The binder covers a mixed surface on its target, a predicted nuclease of the RNase H fold (HicB family) from Planctomicrobium piriforme. On one side lie β-strands with exposed aromatic side chains, and on the other an acidic helix that also carries hydrophobic residues. A 91-residue minibinder meets this surface mainly through its second helix and the loop before it.

Target sequence: MKIGETCRGGFSNTDSDRQKRYGIMARKKHTFQVLVEQDEEGWYVAECPALKGCYTQGKTYEEVMDNIRDVIELCLEELRASGQSVPTQPEIISVRRVEVVI

Starting binder: QSAFEKAAEIIEKYFGDGPEKHFKEHKQELFRNLLLKIGRDLGFSSEKSVEFAQKVSEEGILLQAESPDQALDVFLENKEFFKKVIEEFAQ

Here is the predicted structure of the unmutated complex.
């Protein structure tokens, strides 16, 4: 019975594999929740609440998403340089509108 | 192209004609992130980029800009300070 491919046969030689291991350990994938808004003039603004000061803007949605990714990277480098860990975020379950009349 | 001139280009592209409201509300964060970007793009180590951003932010010079299009003007008006600080961290 074949369970599938647990390992690719494309491994490099031993020295390259050691350097790949160090690189893989250093390039951990992180996922962050980003809030994106668009103002009445059409500008996009984005922030990452998990990271202090992680805010940017852009003329298009694609631009602001590229920009916030870059700012997240800068913020993470700042945390690393300061010896701080990457923060975790609570899971967002719902975002809803609530109307109130007064 | 000098490090100072490269920093000026980064500042000009970073703000452009961006929205004044969001600039005024987030000026400190925008300038801190810009300074970290300048350090990285000039080739400073991460530790030096953080120190550079902190030293410049403590002086408050860039906060004199009242709109995003003034950011480059404030930088250029303080050329001697910025050339000195950039050279200090570029080692």
């Amino acid at each position: 019975m074949k369970i599938g491919e647990t390992c690719r046969g494309g491994f490099s030689n031993t020295d390259s594999d050691r350097q790949k291991r160090y690189g893989i350990m250093a390039r951990k994938k992180h996922t962050f929740q980003v809030l994106v808004e668009q103002d009445e003039e059409g500008w996009y603004v984005a922030e990452c609440p998990a990271l202090k000061g992680c805010y940017t803007q852009g003329k298009t949605y694609e631009e602001v998403m590229d920009n916030i990714r870059d700012v997240i990277e800068l913020c993470l480098e700042e945390l690393r340089a300061s010896g701080q860990s990457v923060p975790t975020q609570p899971e967002i379950i719902s975002v809803r509108r609530v109307e109130v009349v007064i | 192209q000098s490090a100072f001139e490269k920093a000026a280009e980064i500042i000009e592209k970073y703000f452009g004609d961006g929205p004044e409201k969001h600039f005024k509300e987030h000026k400190q964060e925008l300038f801190r992130n810009l300074l970290l970007k300048i350090g990285r793009d000039l080739g400073f180590s991460s530790e030096k980029s953080v120190e550079f951003a902190q030293k410049v932010s403590e002086e408050g010079i860039l906060l004199q800009a009242e709109s995003p299009d003034q950011a480059l003007d404030v930088f250029l008006e303080n050329k001697e300070f910025f050339k000195k600080v950039i050279e200090e961290f570029a080692q």

All structures and binding outcomes here come from computation, and none is an experimental measurement. Each mutant carries replacements in the binder and is compared with the parent, the best design up to that point.

## p.Asn33Tyr

Asn33, in the binder's second helix, hydrogen-bonds to the backbone of target Gly53. With p.Asn33Tyr, predicted affinity is essentially unchanged, and the parent stays. The ring rests against target Asp70 and Val71, and binder Tyr14 gains hydrogen bonds to target Thr56 and Gln57. These gains may simply offset the lost bond.

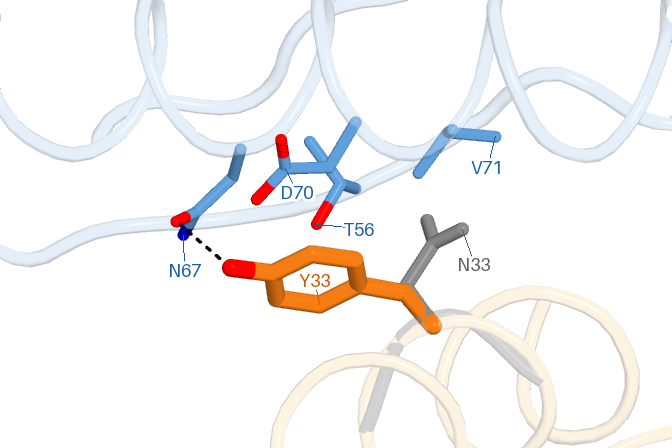
p.Asn33Tyr near target Thr56, Asn67, Asp70 and Val71, with the old binder overlaid on the new pose (old side chain gray, new orange, target residues blue). Here and below, any dashes link polar atoms that lie close in one sampled model; the text counts only contacts that most of the models share.

## p.Arg32Phe + p.Ser46Gln

Arg32, in the second helix, forms a salt bridge with target Glu78, while Ser46, in the third, grazes target Glu77 and Ala81. The modelled interface deteriorates sharply, and the pair is discarded. The mutant cannot be placed reliably on the target. Losing the salt bridge is a plausible cause, but the two effects cannot be separated.

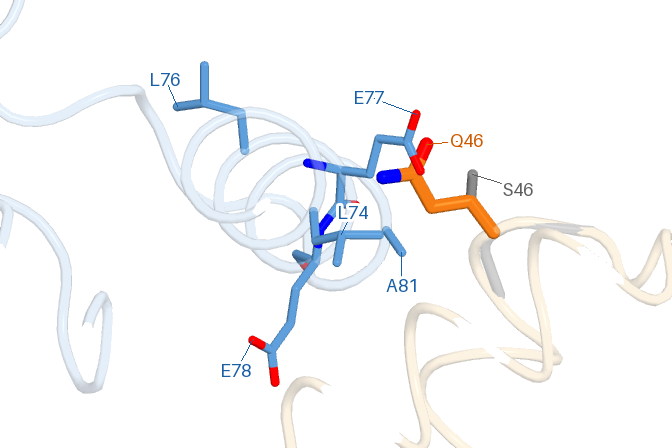
p.Ser46Gln overlaid on the parent's pose, near target Leu74, Glu77, Glu78 and Ala81.

## p.Arg40Phe

Further along the second helix, Arg40 pairs with target Asp70 and lies against target Leu74. Phenylalanine here is expected to reduce affinity, so arginine stays. The ring only brushes Leu74, and binder Lys37 also loses its bridge to Asp70. Leaving that carboxylate without either partner probably outweighs a new contact between binder Asn33 and target Val71.

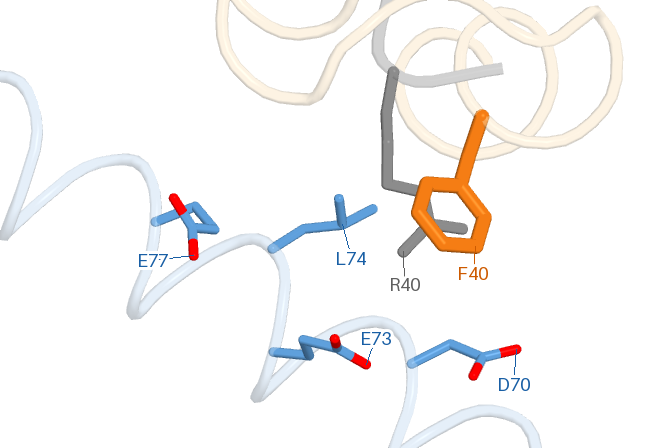
p.Arg40Phe with target Asp70, Glu73, Leu74 and Glu77.

## p.Arg32Asn

This time Arg32, the partner of target Glu78, is replaced alone. The modelled interaction gets weaker, and the parent is kept. No dependable pose emerges, but asparagine is short and neutral and cannot form a salt bridge, which may explain the decline.

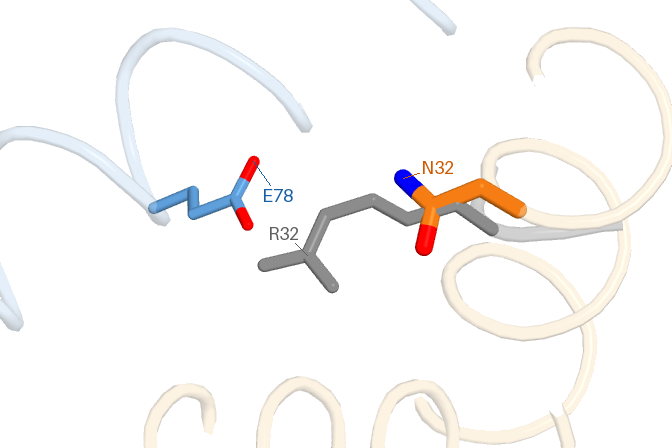
p.Arg32Asn beside target Glu78.

## p.Arg32Gln

Glutamine, one methylene longer than asparagine, now replaces the arginine that bridges to target Glu78. Predicted affinity is far lower, and Arg32 remains. Again the placement is uncertain. Both amides falling short suggests that hydrogen-bonding ability cannot substitute for arginine's charge and reach, though it does not explain why glutamine fares worse.

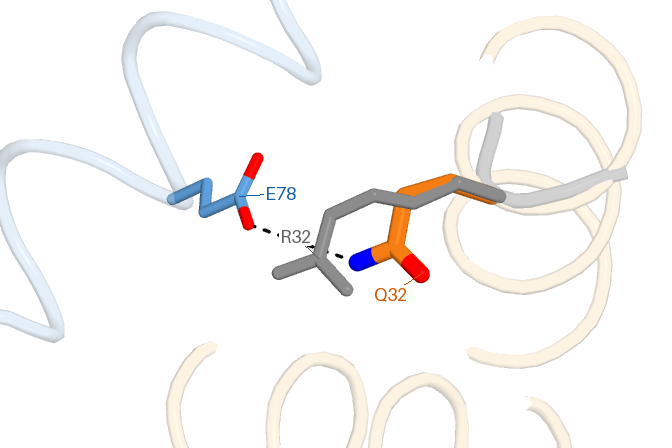
p.Arg32Gln beside target Glu78.

## p.Asn33Pro

Proline replaces Asn33, which bonds to the backbone of target Gly53. The modelled interface deteriorates, leaving the parent in place. There is no trustworthy pose to inspect. Proline lacks a backbone NH, however, and may distort the helix that carries much of the interface.

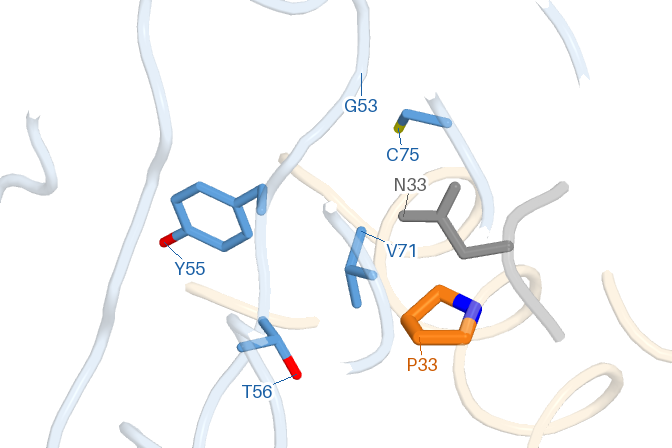
p.Asn33Pro with target Gly53, Tyr55, Thr56, Val71 and Cys75.

## p.Glu29Asp

Glu29, in the second helix, lies against target Gly53. Shortening it to aspartate is expected to enhance affinity, and this mutant becomes the parent. Asp29 touches both Gly53 and target Tyr55, while binder Asn33 now reaches target Val71. Since the charge is unchanged, a closer fit is the likely explanation.

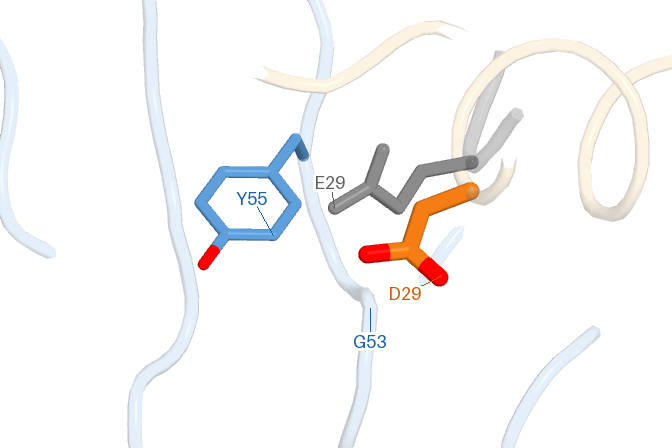
p.Glu29Asp with target Gly53 and Tyr55.

## p.Asp17Ile + p.Gly18Phe

In the binder's loop, Asp17 forms a salt bridge with target Lys59, and Gly18 lightly touches target Trp43 and Gln57. Predicted affinity is lower, so neither replacement is kept. Ile17 contacts Trp43 and Lys59, and Phe18 meets Gln57, but binder Asn33 leaves target Val71. The added packing may not repay the loss of a charge pair and a flexible glycine.

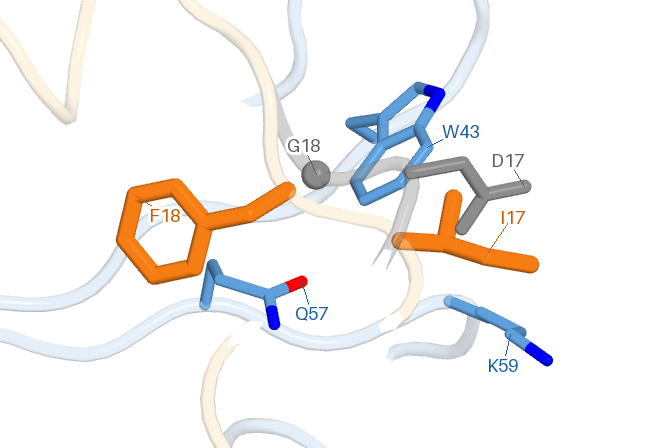
p.Asp17Ile + p.Gly18Phe with target Trp43, Gln57 and Lys59.

## p.Phe15Tyr + p.Arg40Val

Phe15, in the first helix, grazes target Gln57, while Arg40 contacts target Asp70 and Leu74. The modelled interaction gets much weaker, and the parent stands. Tyr15 remains marginal. Val40 still meets Leu74 but cannot bridge to Asp70, and binder Leu36 loses target Glu78. The earlier phenylalanine mutant points to the missing arginine, although Tyr15 may contribute.

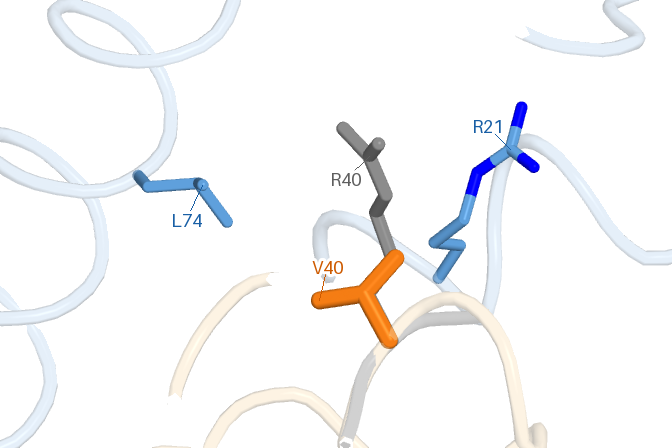
p.Arg40Val near target Arg21 and Leu74, with the old binder overlaid on the new pose.

## p.Asn33Ile

In the current parent, Asn33 bonds to the backbone of target Gly53 and touches target Val71. With isoleucine, the modelled interface improves, giving a new parent. Ile33 gives up the bond but keeps Val71, and binder Lys37 settles against target Leu74, though binder Arg32 approaches the like-charged target Lys52. A compact hydrophobic group seems to suit this spot, where bulky tyrosine brought no gain and proline may disturb the helix.

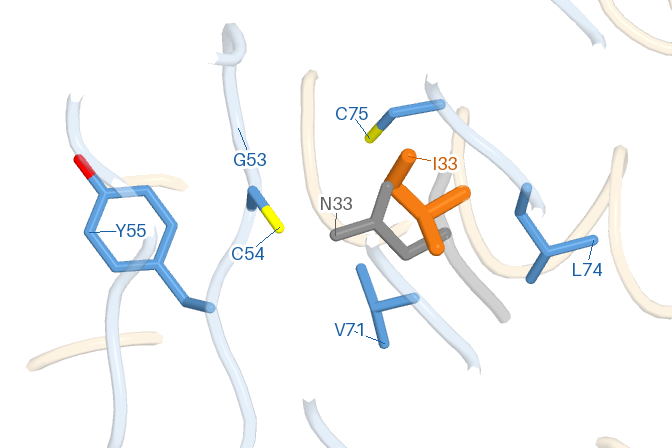
p.Asn33Ile among target Gly53, Cys54, Tyr55, Val71, Leu74 and Cys75.

## p.Tyr14Phe + p.Phe15Leu

In the first helix, Tyr14 has only a slight contact with target Gln57, and Phe15 now has no consistent partner. Predicted affinity is higher, and both replacements pass into the parent. Phe14 meets target Val71 and bonds to Gln57 through its backbone, while Leu15 skims Gln57. Binder Arg32 also moves clear of target Lys52. Removing the hydroxyl may help the ring sit against valine, but the gain belongs to the pair.

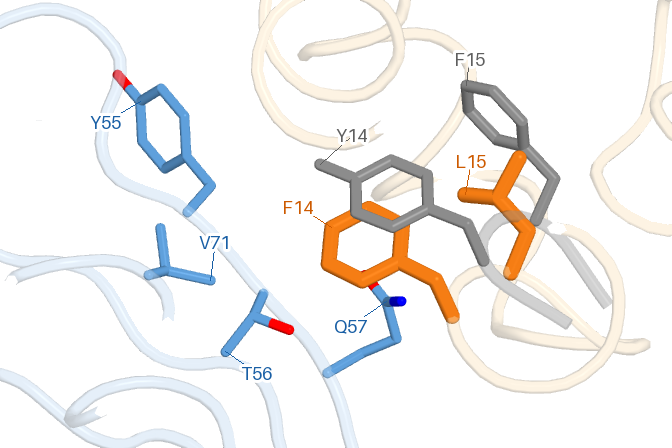
p.Tyr14Phe + p.Phe15Leu with target Tyr55, Thr56, Gln57 and Val71.

## p.His26Ser

His26, in the second helix, rests on target Tyr55. Serine is expected to reduce affinity and is not adopted. It still touches Tyr55, but binder Phe14 loses target Val71, and binder His22 loses its hydrogen bonds to target Thr56 and Gln57. A small side chain may support this region less well than a ring.

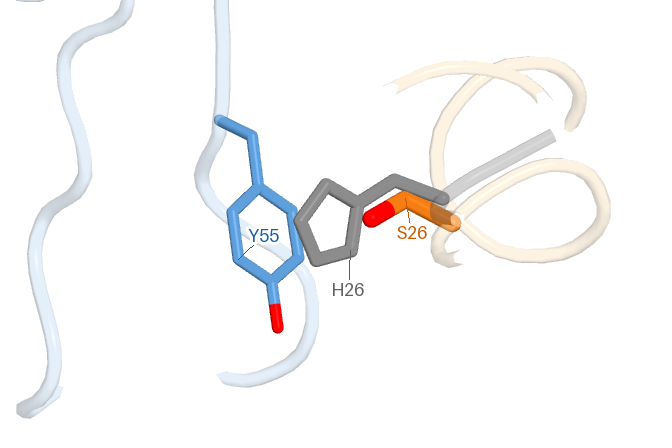
p.His26Ser beside target Tyr55.

## p.His26Lys

The same histidine on target Tyr55 now becomes lysine. The modelled interaction gets weaker, so His26 stays. Lys26 contacts Tyr55 and adds a backbone hydrogen bond, yet binder His22 loses target Val45, Tyr55 and Thr56. Together with serine, this suggests that histidine's shape helps seat its neighbor.

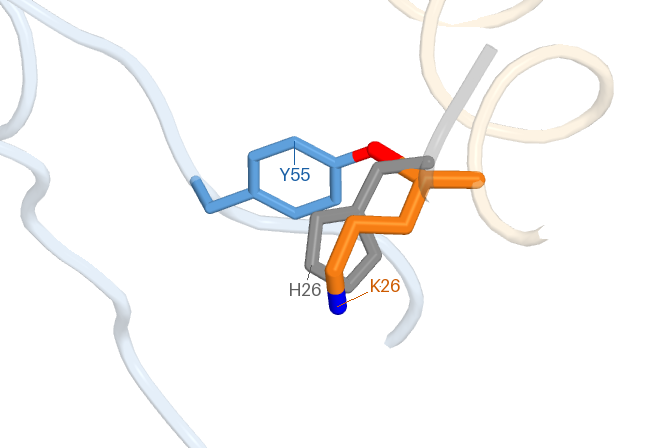
p.His26Lys beside target Tyr55.

## p.Ser46Asp

Ser46 sits at the interface's edge, just touching target Glu77, Arg80 and Ala81. With aspartate, predicted affinity is lower, and the parent is retained. Asp46 bridges to Arg80 but presses against Glu77, so repulsion may cancel the benefit. Across the interface, binder Phe14 and His22 also lose contacts.

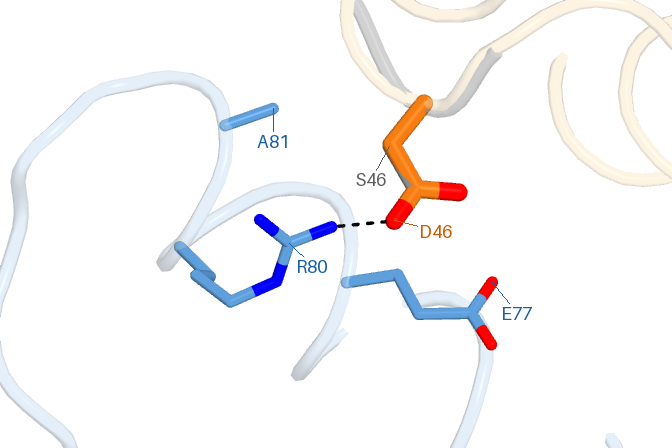
p.Ser46Asp with target Glu77, Arg80 and Ala81.

## p.Leu15Lys + p.Leu36Gln

Leu15 skims target Gln57, and Leu36, in the second helix, lies against target Glu78. The modelled interface deteriorates greatly, and the pair is dropped. Lys15 finds no steady partner, while Gln36 bonds to the backbone of target Leu74. The binder shifts, pulling its Phe14 off target Gln57 and Val71 and its Pro19 off target Trp43. Either leucine may help hold the original arrangement.

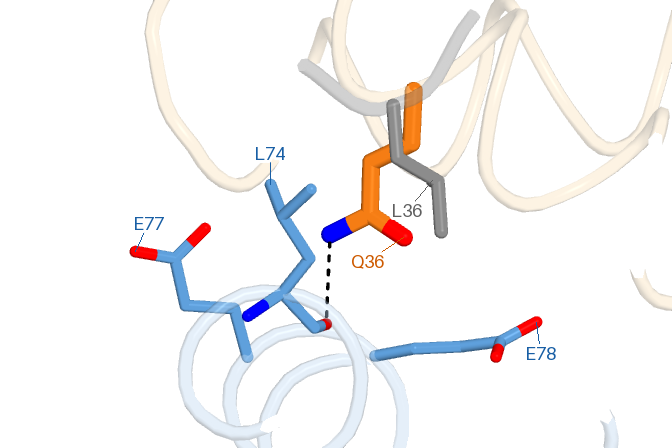
p.Leu36Gln with target Leu74, Glu77 and Glu78.

## p.His22Phe + p.Val85Leu

His22, in the second helix, contacts target Val45 and Tyr55 and hydrogen-bonds to target Gln57 and the Thr56 backbone. Val85, in the fourth helix, has no regular target contact. Predicted affinity stays about level, and the parent is unchanged. Phe22 lies against all four residues, Leu85 remains uninvolved, and binder Phe14 loses target Val71. Aromatic packing may compensate for the missing hydrogen bonds.

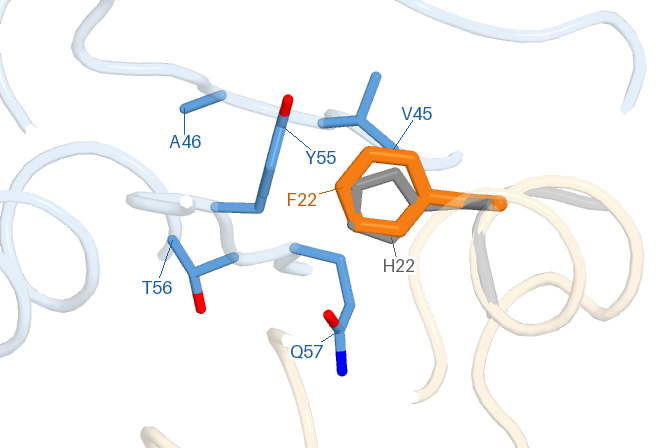
p.His22Phe with target Val45, Ala46, Tyr55, Thr56 and Gln57.

## p.Leu15Met

Leu15, with its light touch on target Gln57, becomes methionine. This is expected to reduce affinity, so leucine is kept. Met15 makes a backbone hydrogen bond to Gln57, but binder Phe14 loses its own, and binder His22 loses both of its bonds. Position 15 may act mainly by positioning other residues.

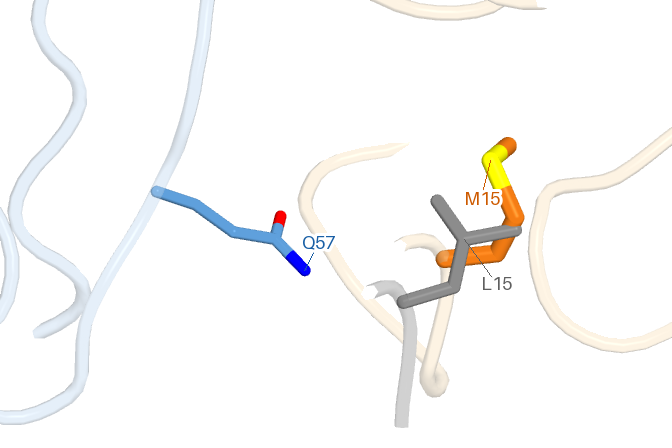
p.Leu15Met beside target Gln57.

## p.Leu30Ile

Leu30, in the second helix, leans on target Tyr55. With its isomer isoleucine, the modelled interaction gets weaker, and the parent stays. Ile30 makes no lasting contact, and binder His22 loses target Thr56 and Gln57. Branching nearer the backbone probably leaves the side chain poorly placed to reach the tyrosine.

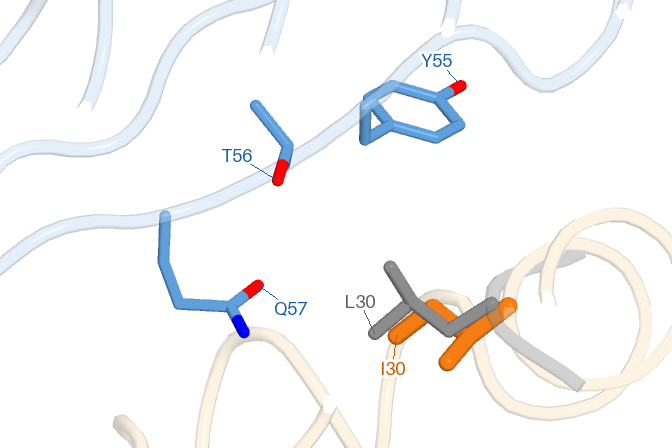
p.Leu30Ile with target Tyr55, Thr56 and Gln57.

## The resulting design

The best design overall carries p.Tyr14Phe + p.Phe15Leu + p.Glu29Asp + p.Asn33Ile. Its predicted affinity is far higher than that of the starting binder, and its interface is modelled with confidence.

Final binder: QSAFEKAAEIIEKFLGDGPEKHFKEHKQDLFRILLLKIGRDLGFSSEKSVEFAQKVSEEGILLQAESPDQALDVFLENKEFFKKVIEEFAQ

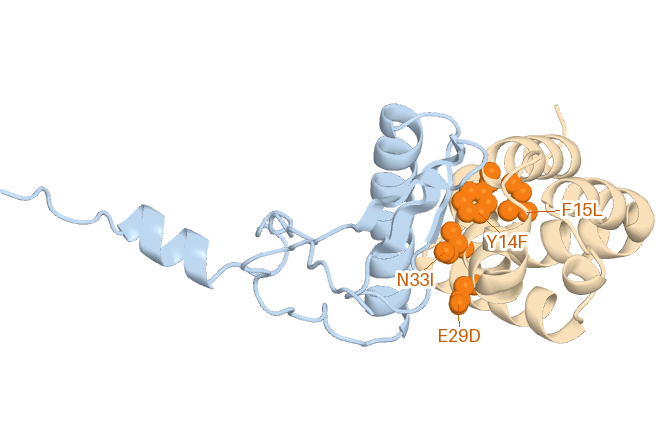
The final complex, with the target pale blue, the binder pale orange and side chains that differ from the start as orange spheres.

## What this target wants

Along the target's acidic helix, the predictions favor long, positively charged side chains: binder Arg32 opposite target Glu78, and binder Lys37 and Arg40 opposite target Asp70 and Leu74. Binder Leu36 and Val50 add packing against Glu78. Near target Cys54 and Val71 they favor compact, hydrophobic Ile33, with binder Phe14 also reaching Val71 and Leu15 accompanying it.

On the strands, they favor close fit around target Tyr55, supplied by a ring at binder position 22, His26, the short Asp29 and Leu30. Binder Pro19 covers target Trp43 and Gln57.

The predictions argue against neutral replacements for Arg32 or Arg40, proline at position 33, an acid at position 46, and the combined bulky replacements at loop positions 17 and 18. They also warn against judging a replacement by one new salt bridge or hydrogen bond, since several mutants gain one while losing contacts elsewhere and end with lower predicted affinity.